Designing a minibinder against the protein component of ribonuclease P

A surface that mixes positive charge with exposed hydrophobic side chains poses a double problem: a partner must cover the oily parts without stranding charges away from water. The target here, the ribonuclease P protein component from Psychroflexus, offers such a site, with lysines and arginines scattered among aliphatic and aromatic residues. Every structure and binding effect below comes from computation, not measurement.

The target sequence: MSTQGFPKSEHLKSKKAIDELFLKKHSVKGYPIRLMFHQNEEESHKVGFVVPKRLIRLAVSRNKIKRQLREAYRLQKHHIEKLPPQNMMFVLIGKKPLSFQEIEACVLKCLTKLKVKADEKENHIK

The starting binder, 67 residues forming two helices joined by a loop: DKEEENMRWRGNLAIFTRNFLRIVEEDEYEDGPISEPVPASEIIALAYSIAQELLEQVRAADAEAAQ

Co-folded model of the target and the binder:
Amino acid sequence: MSTQGFPKSEHLKSKKAIDELFLKKHSVKGYPIRLMFHQNEEESHKVGFVVPKRLIRLAVSRNKIKRQLREAYRLQKHHIEKLPPQNMMFVLIGKKPLSFQEIEACVLKCLTKLKVKADEKENHIK
Amino acid sequence: DKEEENMRWRGNLAIFTRNFLRIVEEDEYEDGPISEPVPASEIIALAYSIAQELLEQVRAADAEAAQ
């Protein structure tokens, strides 16, 4: 599957994968975005995006934010390319309005923190 | 069975809601303070909204796979 598209191998929509996210898993925050994650045993990262109706009432606005999150992830997923495959869910958790550049920064913050936690590199080795 | 599957998803919804509440409360210390605490009722409502969206996504995926 291509890293440019949103292939089924990258969809976080399997029943099993969603059940695992309903369990207590790791998360990191780049407010107002939260990234929930859990290492999977598959061949690729799986990612989903949630913009809750409670925070963003207009469907057009929710779809725009989902597109922006997806695009920000696609542009920056190379940062976690070398990690073991992860199930991931980007979730909007606050009402703070964001430009695309701000969404990009929030996604980068989440991915950087994910990389640190998944690698455990500096916290345990040193 | 559709009804049995719905009951399982509602159970997962409740579990997710509780876990999400805990994660949000704990994470506020980890990343530094959010300027004001959010009441638990707002976090719970948010968790239900997120879980509802996830359920809709899974049902759409199941419908696609059943073709």

Each step makes replacements in the reference, the best binder so far, and is judged against it. The starting binder is the first reference.

1. What does Tyr29→Phe do to predicted affinity for the target? It leaves it about the same. Neither ring at this position in the binder's first helix keeps hold of the target, so the hydroxyl seems dispensable. Elsewhere, binder Phe20 gains contact with target Met36, while binder Asn12 loses its hydrogen bond to target Asp19. The reference stays.

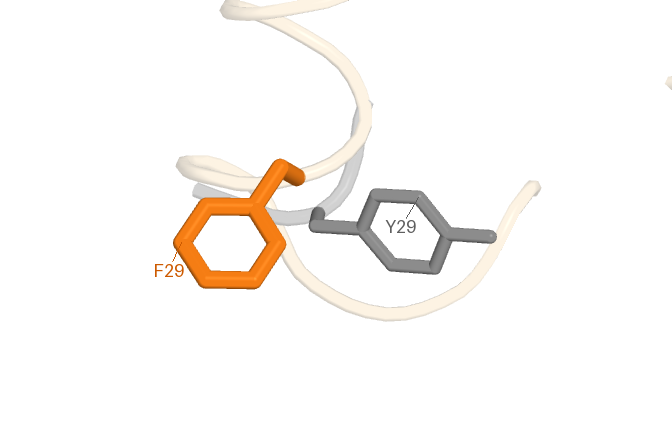
Tyr29→Phe, with the old binder laid onto the new pose and no target residue near enough to draw; in close-ups the old side chain is gray, the new one orange and target residues blue. In every panel, a dashed line is a polar contact in that particular model; the text goes by what most predictions agree on, which may be fewer bonds.

2. Would the variant with Ile15→Val and Phe20→Trp be a stronger or a weaker candidate for binding? Neither; it seems roughly equivalent in the model. In the first helix, Val15 meets target Leu23, where isoleucine had no lasting partner. Trp20 keeps phenylalanine's contact with target Ile93 and adds target Arg34. The extra contacts bring no clear benefit, and neither replacement is kept.

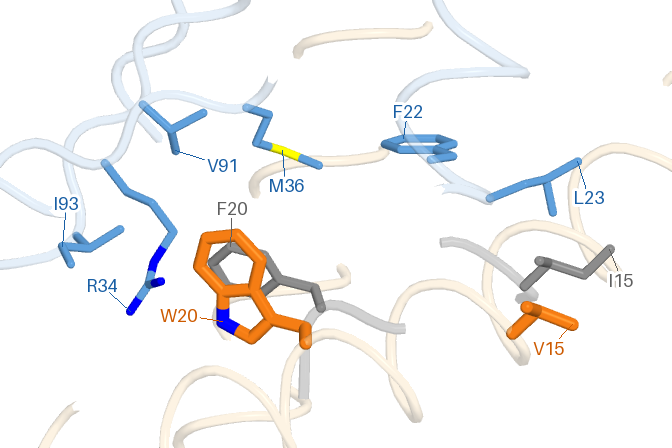
Ile15→Val and Phe20→Trp, with target Phe22, Leu23, Arg34, Met36, Val91 and Ile93.

3. How would you characterise the effect of Ser49→Gln? Unfavourable: predicted binding suffers. Ser49, in the second helix, hydrogen-bonds to the backbone of target Lys53 and Arg54, whereas the variant cannot be placed reliably on the target. Glutamine can also form hydrogen bonds, but it is probably too long for such a close approach to the backbone. Serine stays.

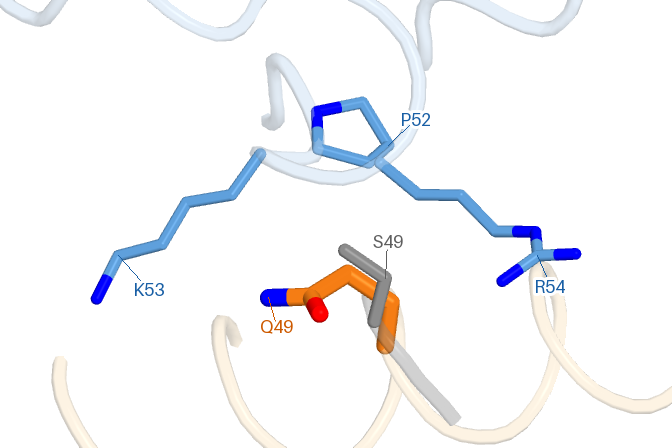
Ser49→Gln, with target Pro52, Lys53 and Arg54.

4. Is binding better after Phe16→Gln and Glu42→Met, or not? It is predicted to be worse, and the variant's position is uncertain. In the reference, Phe16 in the first helix rests against target Phe22, and Glu42 in the second grazes target Arg54. The pair removes both an aromatic contact and a negative charge near an arginine, so the cost cannot be assigned to either. Both replacements are dropped.

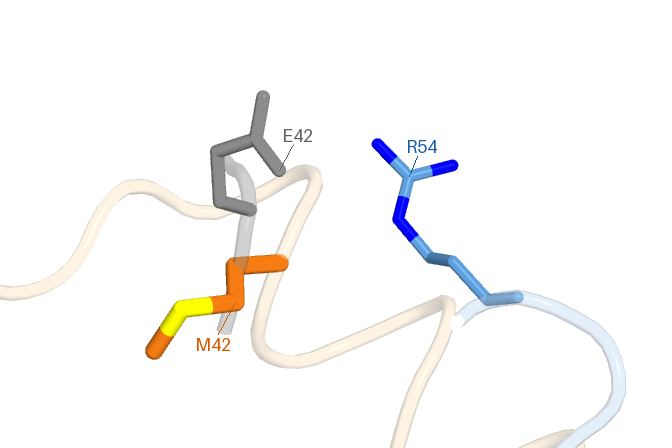
Glu42→Met near target Arg54, with the variant laid onto the earlier design's pose.

5. What do Glu30→Ser and Ile34→Val do to computed affinity? They leave it much as it was. Position 30, late in the first helix, has no stable partner either way. In the loop, the shorter valine gives up isoleucine's contact with target Tyr31, and binder Phe20 also leaves target Ile93. Those contacts appear to matter little in this design, and the reference is unchanged.

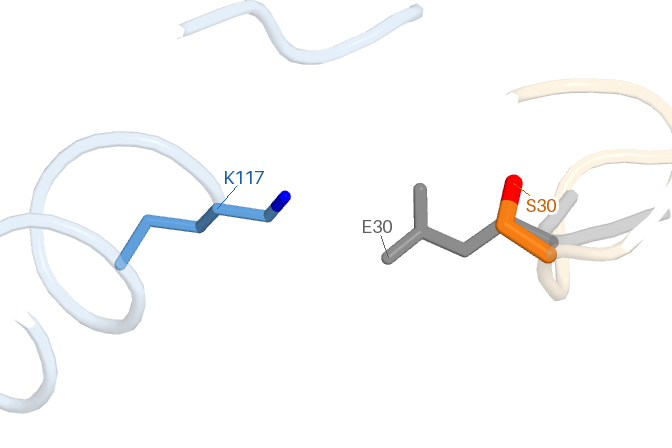
Glu30→Ser, with target Lys117.

6. Would Glu53→Val with Glu56→Leu make a stronger or a weaker candidate? Weaker, the prediction suggests, with no dependable binding arrangement. Both glutamates sit in the second helix, Glu53 just reaching target Val50 and Lys66, and Glu56 brushing target Lys53. Carboxylates can attract lysines even without tight contact, so trading them for hydrocarbon may cost that attraction. The glutamates stay.

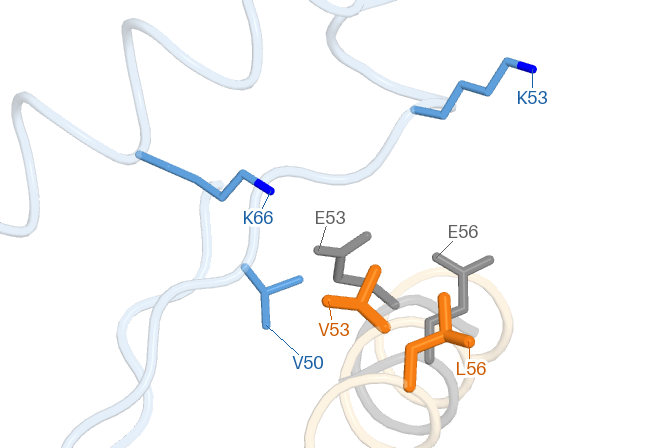
Glu53→Val and Glu56→Leu, with target Val50, Lys53 and Lys66.

7. How would you describe the effect of Phe16→Asp and Gln52→Glu? Favourable: modelled binding improves. Asp16 still lies against target Phe22, so that contact needs no ring, and position 52 in the second helix remains out of contact. Along the first helix, Asn6 and Trp9 gain hydrogen bonds to target Lys15 and Asp19 respectively, Asn12 and Asn19 lose theirs, and Arg8 no longer crowds the like charge of target Lys15. Added negative charge may suit this basic target, though neither replacement can be credited alone. The variant becomes the reference.

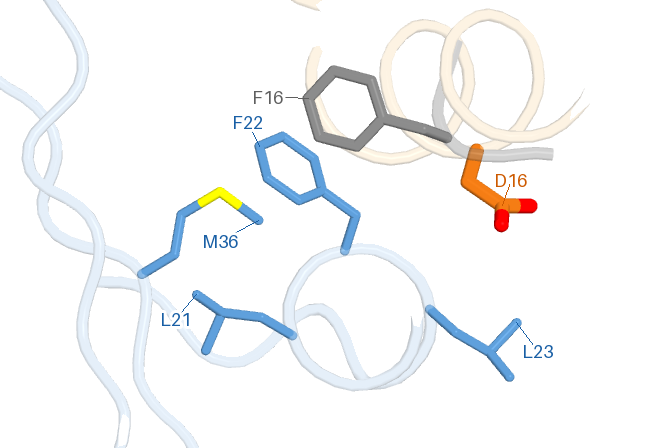
Phe16→Asp, with target Leu21, Phe22, Leu23 and Met36.

8. Is binding better after Ile23→Asp and Asp31→Trp? No, it is predicted to be far worse, and the model finds no convincing placement. In the reference's first helix, Ile23 lies along target Lys25, and Asp31 only skims target Tyr31. Losing a hydrophobic contact or forcing a bulky ring in beside the binder's loop could each be responsible. Neither replacement is kept.

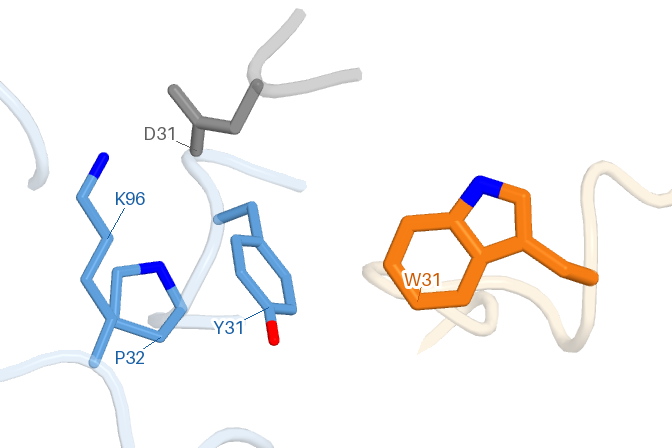
Asp31→Trp near target Tyr31, Pro32 and Lys96, with the variant laid onto the earlier design's pose.

9. What do Trp9→Phe and Phe20→Val do to expected affinity? They reduce it sharply, leaving the binding geometry in doubt. Trp9 covers target Lys15, Ile18 and Asp19 and hydrogen-bonds to the aspartate, while Phe20 lies across target Ser27, Arg34 and Met36. Phenylalanine lacks tryptophan's NH donor and valine has little reach, so two footholds of the first helix probably weaken together. The reference stands.

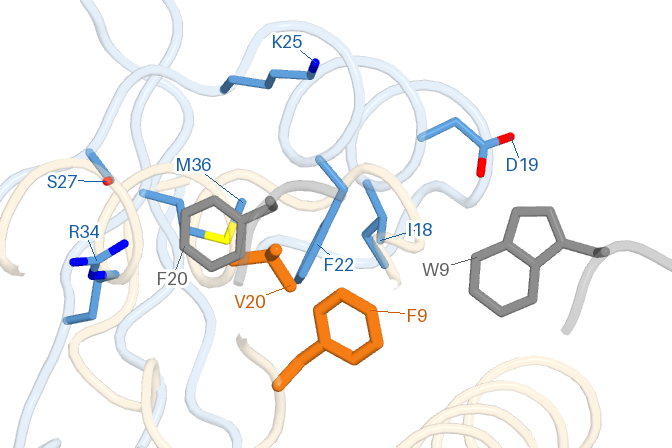
Trp9→Phe and Phe20→Val laid onto the earlier design's pose, with target Ile18, Asp19, Phe22, Ser27, Arg34 and Met36.

10. Would the variant with Phe20→Tyr and Glu53→Gln be stronger or weaker? Much weaker, it seems from the prediction, which cannot settle on a pose. Phe20 fits against target Ser27, Arg34 and Met36, and Glu53 against target Val50. Tyrosine's hydroxyl may lack a partner there, or the neutral glutamine may forfeit attraction to the basic surface. The latter would fit step 6, but neither step isolates Glu53. Both replacements are discarded.

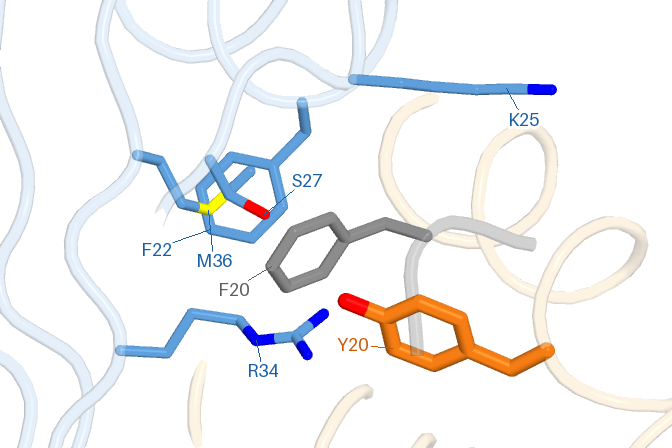
Phe20→Tyr laid onto the earlier design's pose, with target Phe22, Lys25, Ser27, Arg34 and Met36.

11. How would you characterise the effect of Leu46→Ala? Favourable: computed binding improves. Leucine in the second helix contacts target Pro52 and Leu55, whereas alanine only just reaches target Arg54. Binder Ile50 also loses target Val91, while binder Asp27 and Glu28 settle against target Arg34 and Tyr31 respectively. The binder may seat itself a little differently, but the contacts do not clearly explain the gain. This variant is the new reference.

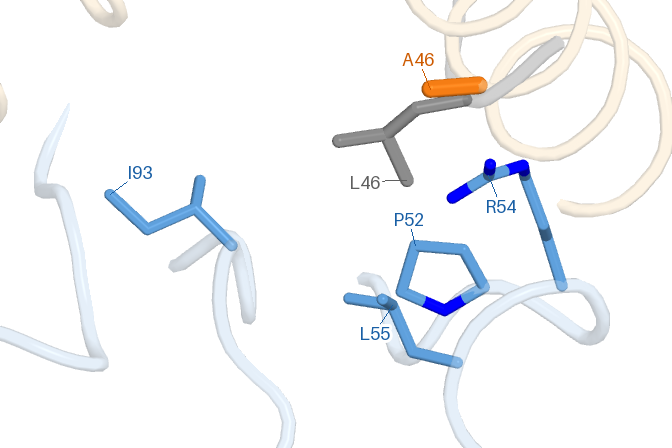
Leu46→Ala, with target Pro52, Arg54, Leu55 and Ile93.

12. Is binding better after Arg10→Tyr and Arg59→Lys, or not? It is predicted to be much worse, with no trustworthy pose. Neither arginine, one in each helix, has a regular partner on the target, so the contacts offer no explanation. An effect on the binder's own fold is possible. Both arginines stay.

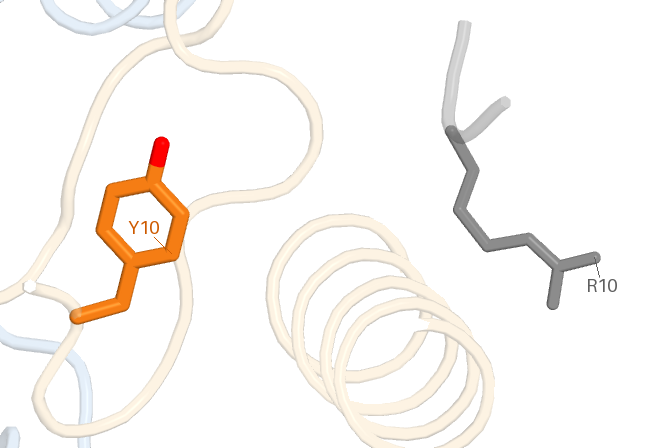
Arg10→Tyr laid onto the earlier design's pose, with no target residue near enough to draw.

13. What do Leu13→Phe and Glu28→His do to predicted affinity? They reduce it greatly, and the variant's placement is unreliable. In the first helix, Leu13 nestles against target Ile18 and Phe22, while Glu28 touches target Tyr31 and Ile93 and forms a salt bridge with target Arg34. A rigid ring may overfill leucine's space, and histidine cannot supply the negative charge. The reference is retained.

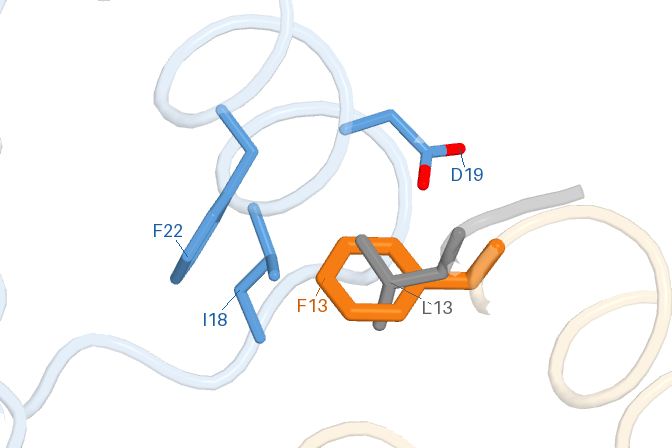
Leu13→Phe, with target Ile18, Asp19 and Phe22.

14. Would Asp27→Ser with Asp31→Pro give a stronger or a weaker candidate? Weaker, going by the model. Toward the end of the first helix, Asp27 forms a salt bridge with target Arg34, and Asp31 with target Lys29. Serine hardly reaches the arginine, and proline holds no contact. Binder Glu28 picks up target Lys29 but leaves target Tyr31 and Ile93, apparently too little compensation for the lost charges. The aspartates remain.

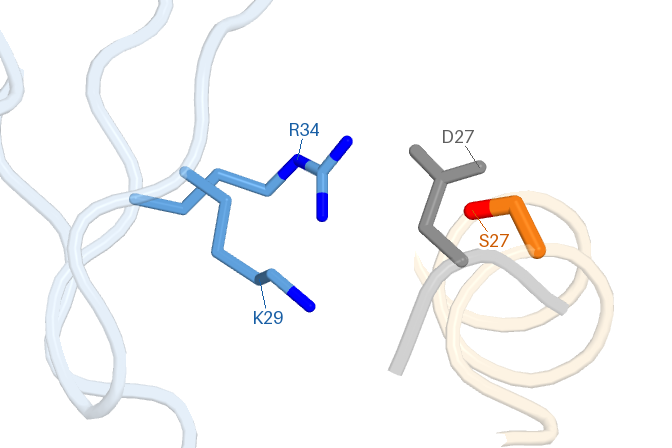
Asp27→Ser, with target Lys29 and Arg34.

15. How would you describe the effect of Glu25→Leu and Pro33→Ser? Strongly favourable: predicted binding improves by a wide margin. Neither original residue has a lasting target contact. Now Leu25 in the first helix meets target Ile93, and Ser33 in the loop meets target Tyr31, as does binder Ile34. Binder Asp27 gains a salt bridge to target Lys29. Leucine plausibly covers a hydrophobic spot while serine frees the loop, though their shares are unknown. Both enter the reference.

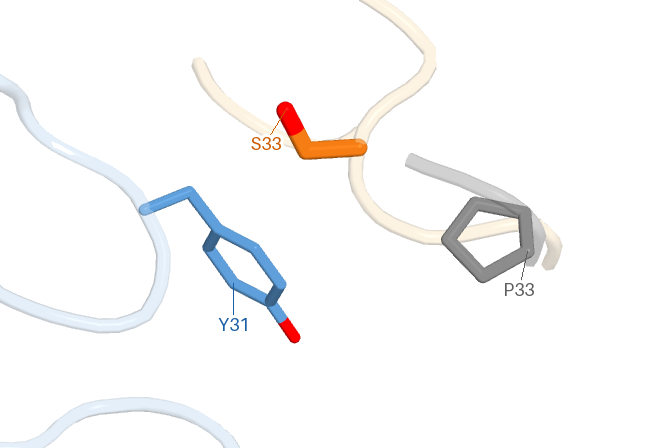
Pro33→Ser beside target Tyr31, with the old binder laid onto the new pose.

16. Is binding better after Phe20→Trp and Ala46→Leu? Better, yes, as modelled. Trp20 keeps phenylalanine's contacts with target Phe22, Lys25, Ser27 and Met36 and extends to target Arg34, Val91 and Ile93. The restored Leu46 lies against target Pro52, Arg54 and Leu55, and binder Ile50 regains target Val91. Fuller coverage probably helps, but context seems to matter: tryptophan brought no clear gain in step 2, and alanine outdid leucine in step 11. The pair is carried forward.

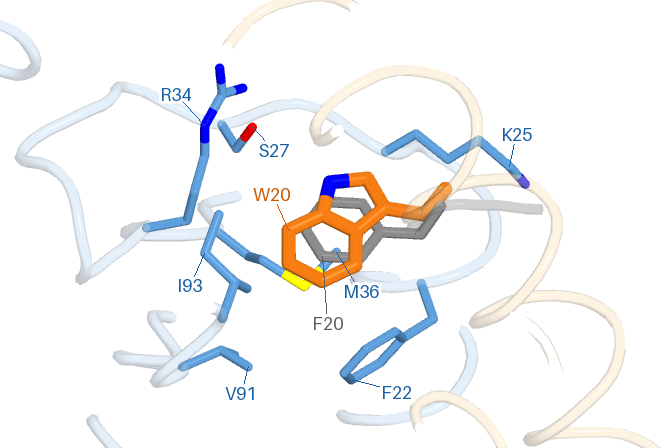
Phe20→Trp, with target Phe22, Lys25, Ser27, Arg34, Met36, Val91 and Ile93.

17. What do Trp20→Asp and Ala45→Tyr do to computed affinity? They reduce it severely, and no credible pose emerges. Trp20 spans the patch around target Phe22, Met36, Val91 and Ile93, which a short, charged aspartate is ill suited to cover. Ala45 in the second helix sits against target Arg54, where tyrosine may not fit. Either could do the damage, and the reference stays.

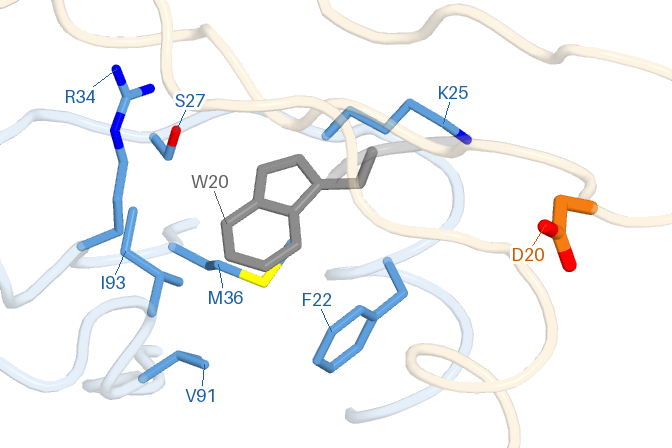
Trp20→Asp laid onto the earlier design's pose, with target Phe22, Lys25, Ser27, Arg34, Met36, Val91 and Ile93.

The best design overall comes from step 16. It carries Phe16→Asp, Phe20→Trp, Glu25→Leu, Pro33→Ser and Gln52→Glu, with leucine back at position 46. It is predicted to bind far better than the starting binder, and its interface is modelled with confidence.

Its sequence: DKEEENMRWRGNLAIDTRNWLRIVLEDEYEDGSISEPVPASEIIALAYSIAEELLEQVRAADAEAAQ

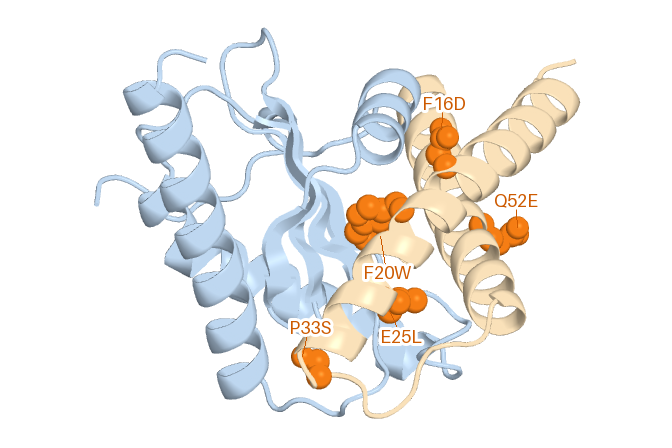
The final complex, with the target pale blue, the binder pale orange and side chains that differ from the start as orange spheres.

What does this target want from a binder? The predictions favour a hydrophobic centre covered by both helices. In the first helix, that means a large nonpolar ring at position 20 over target Phe22, Met36 and Val91, Leu13 against target Ile18, Leu25 against target Ile93, and Trp9 donating a hydrogen bond to target Asp19. In the second, Ile50 and Leu54 cover target Phe22 and Val50, while position 46 takes leucine or alanine depending on context.

Around that centre, the predictions favour acidic side chains: Asp27, Glu28 and Asp31 facing target Lys29 and Arg34, Glu42 facing target Arg54, and Glu53 facing target Lys66. They also favour a small hydrogen-bonding serine at position 49 and a loop that reaches target Tyr31. They argue against lengthening Ser49 and, less firmly because the replacements came in pairs, against removing those acids, putting small or polar residues at position 20, or adding bulk at positions 13, 31 and 45.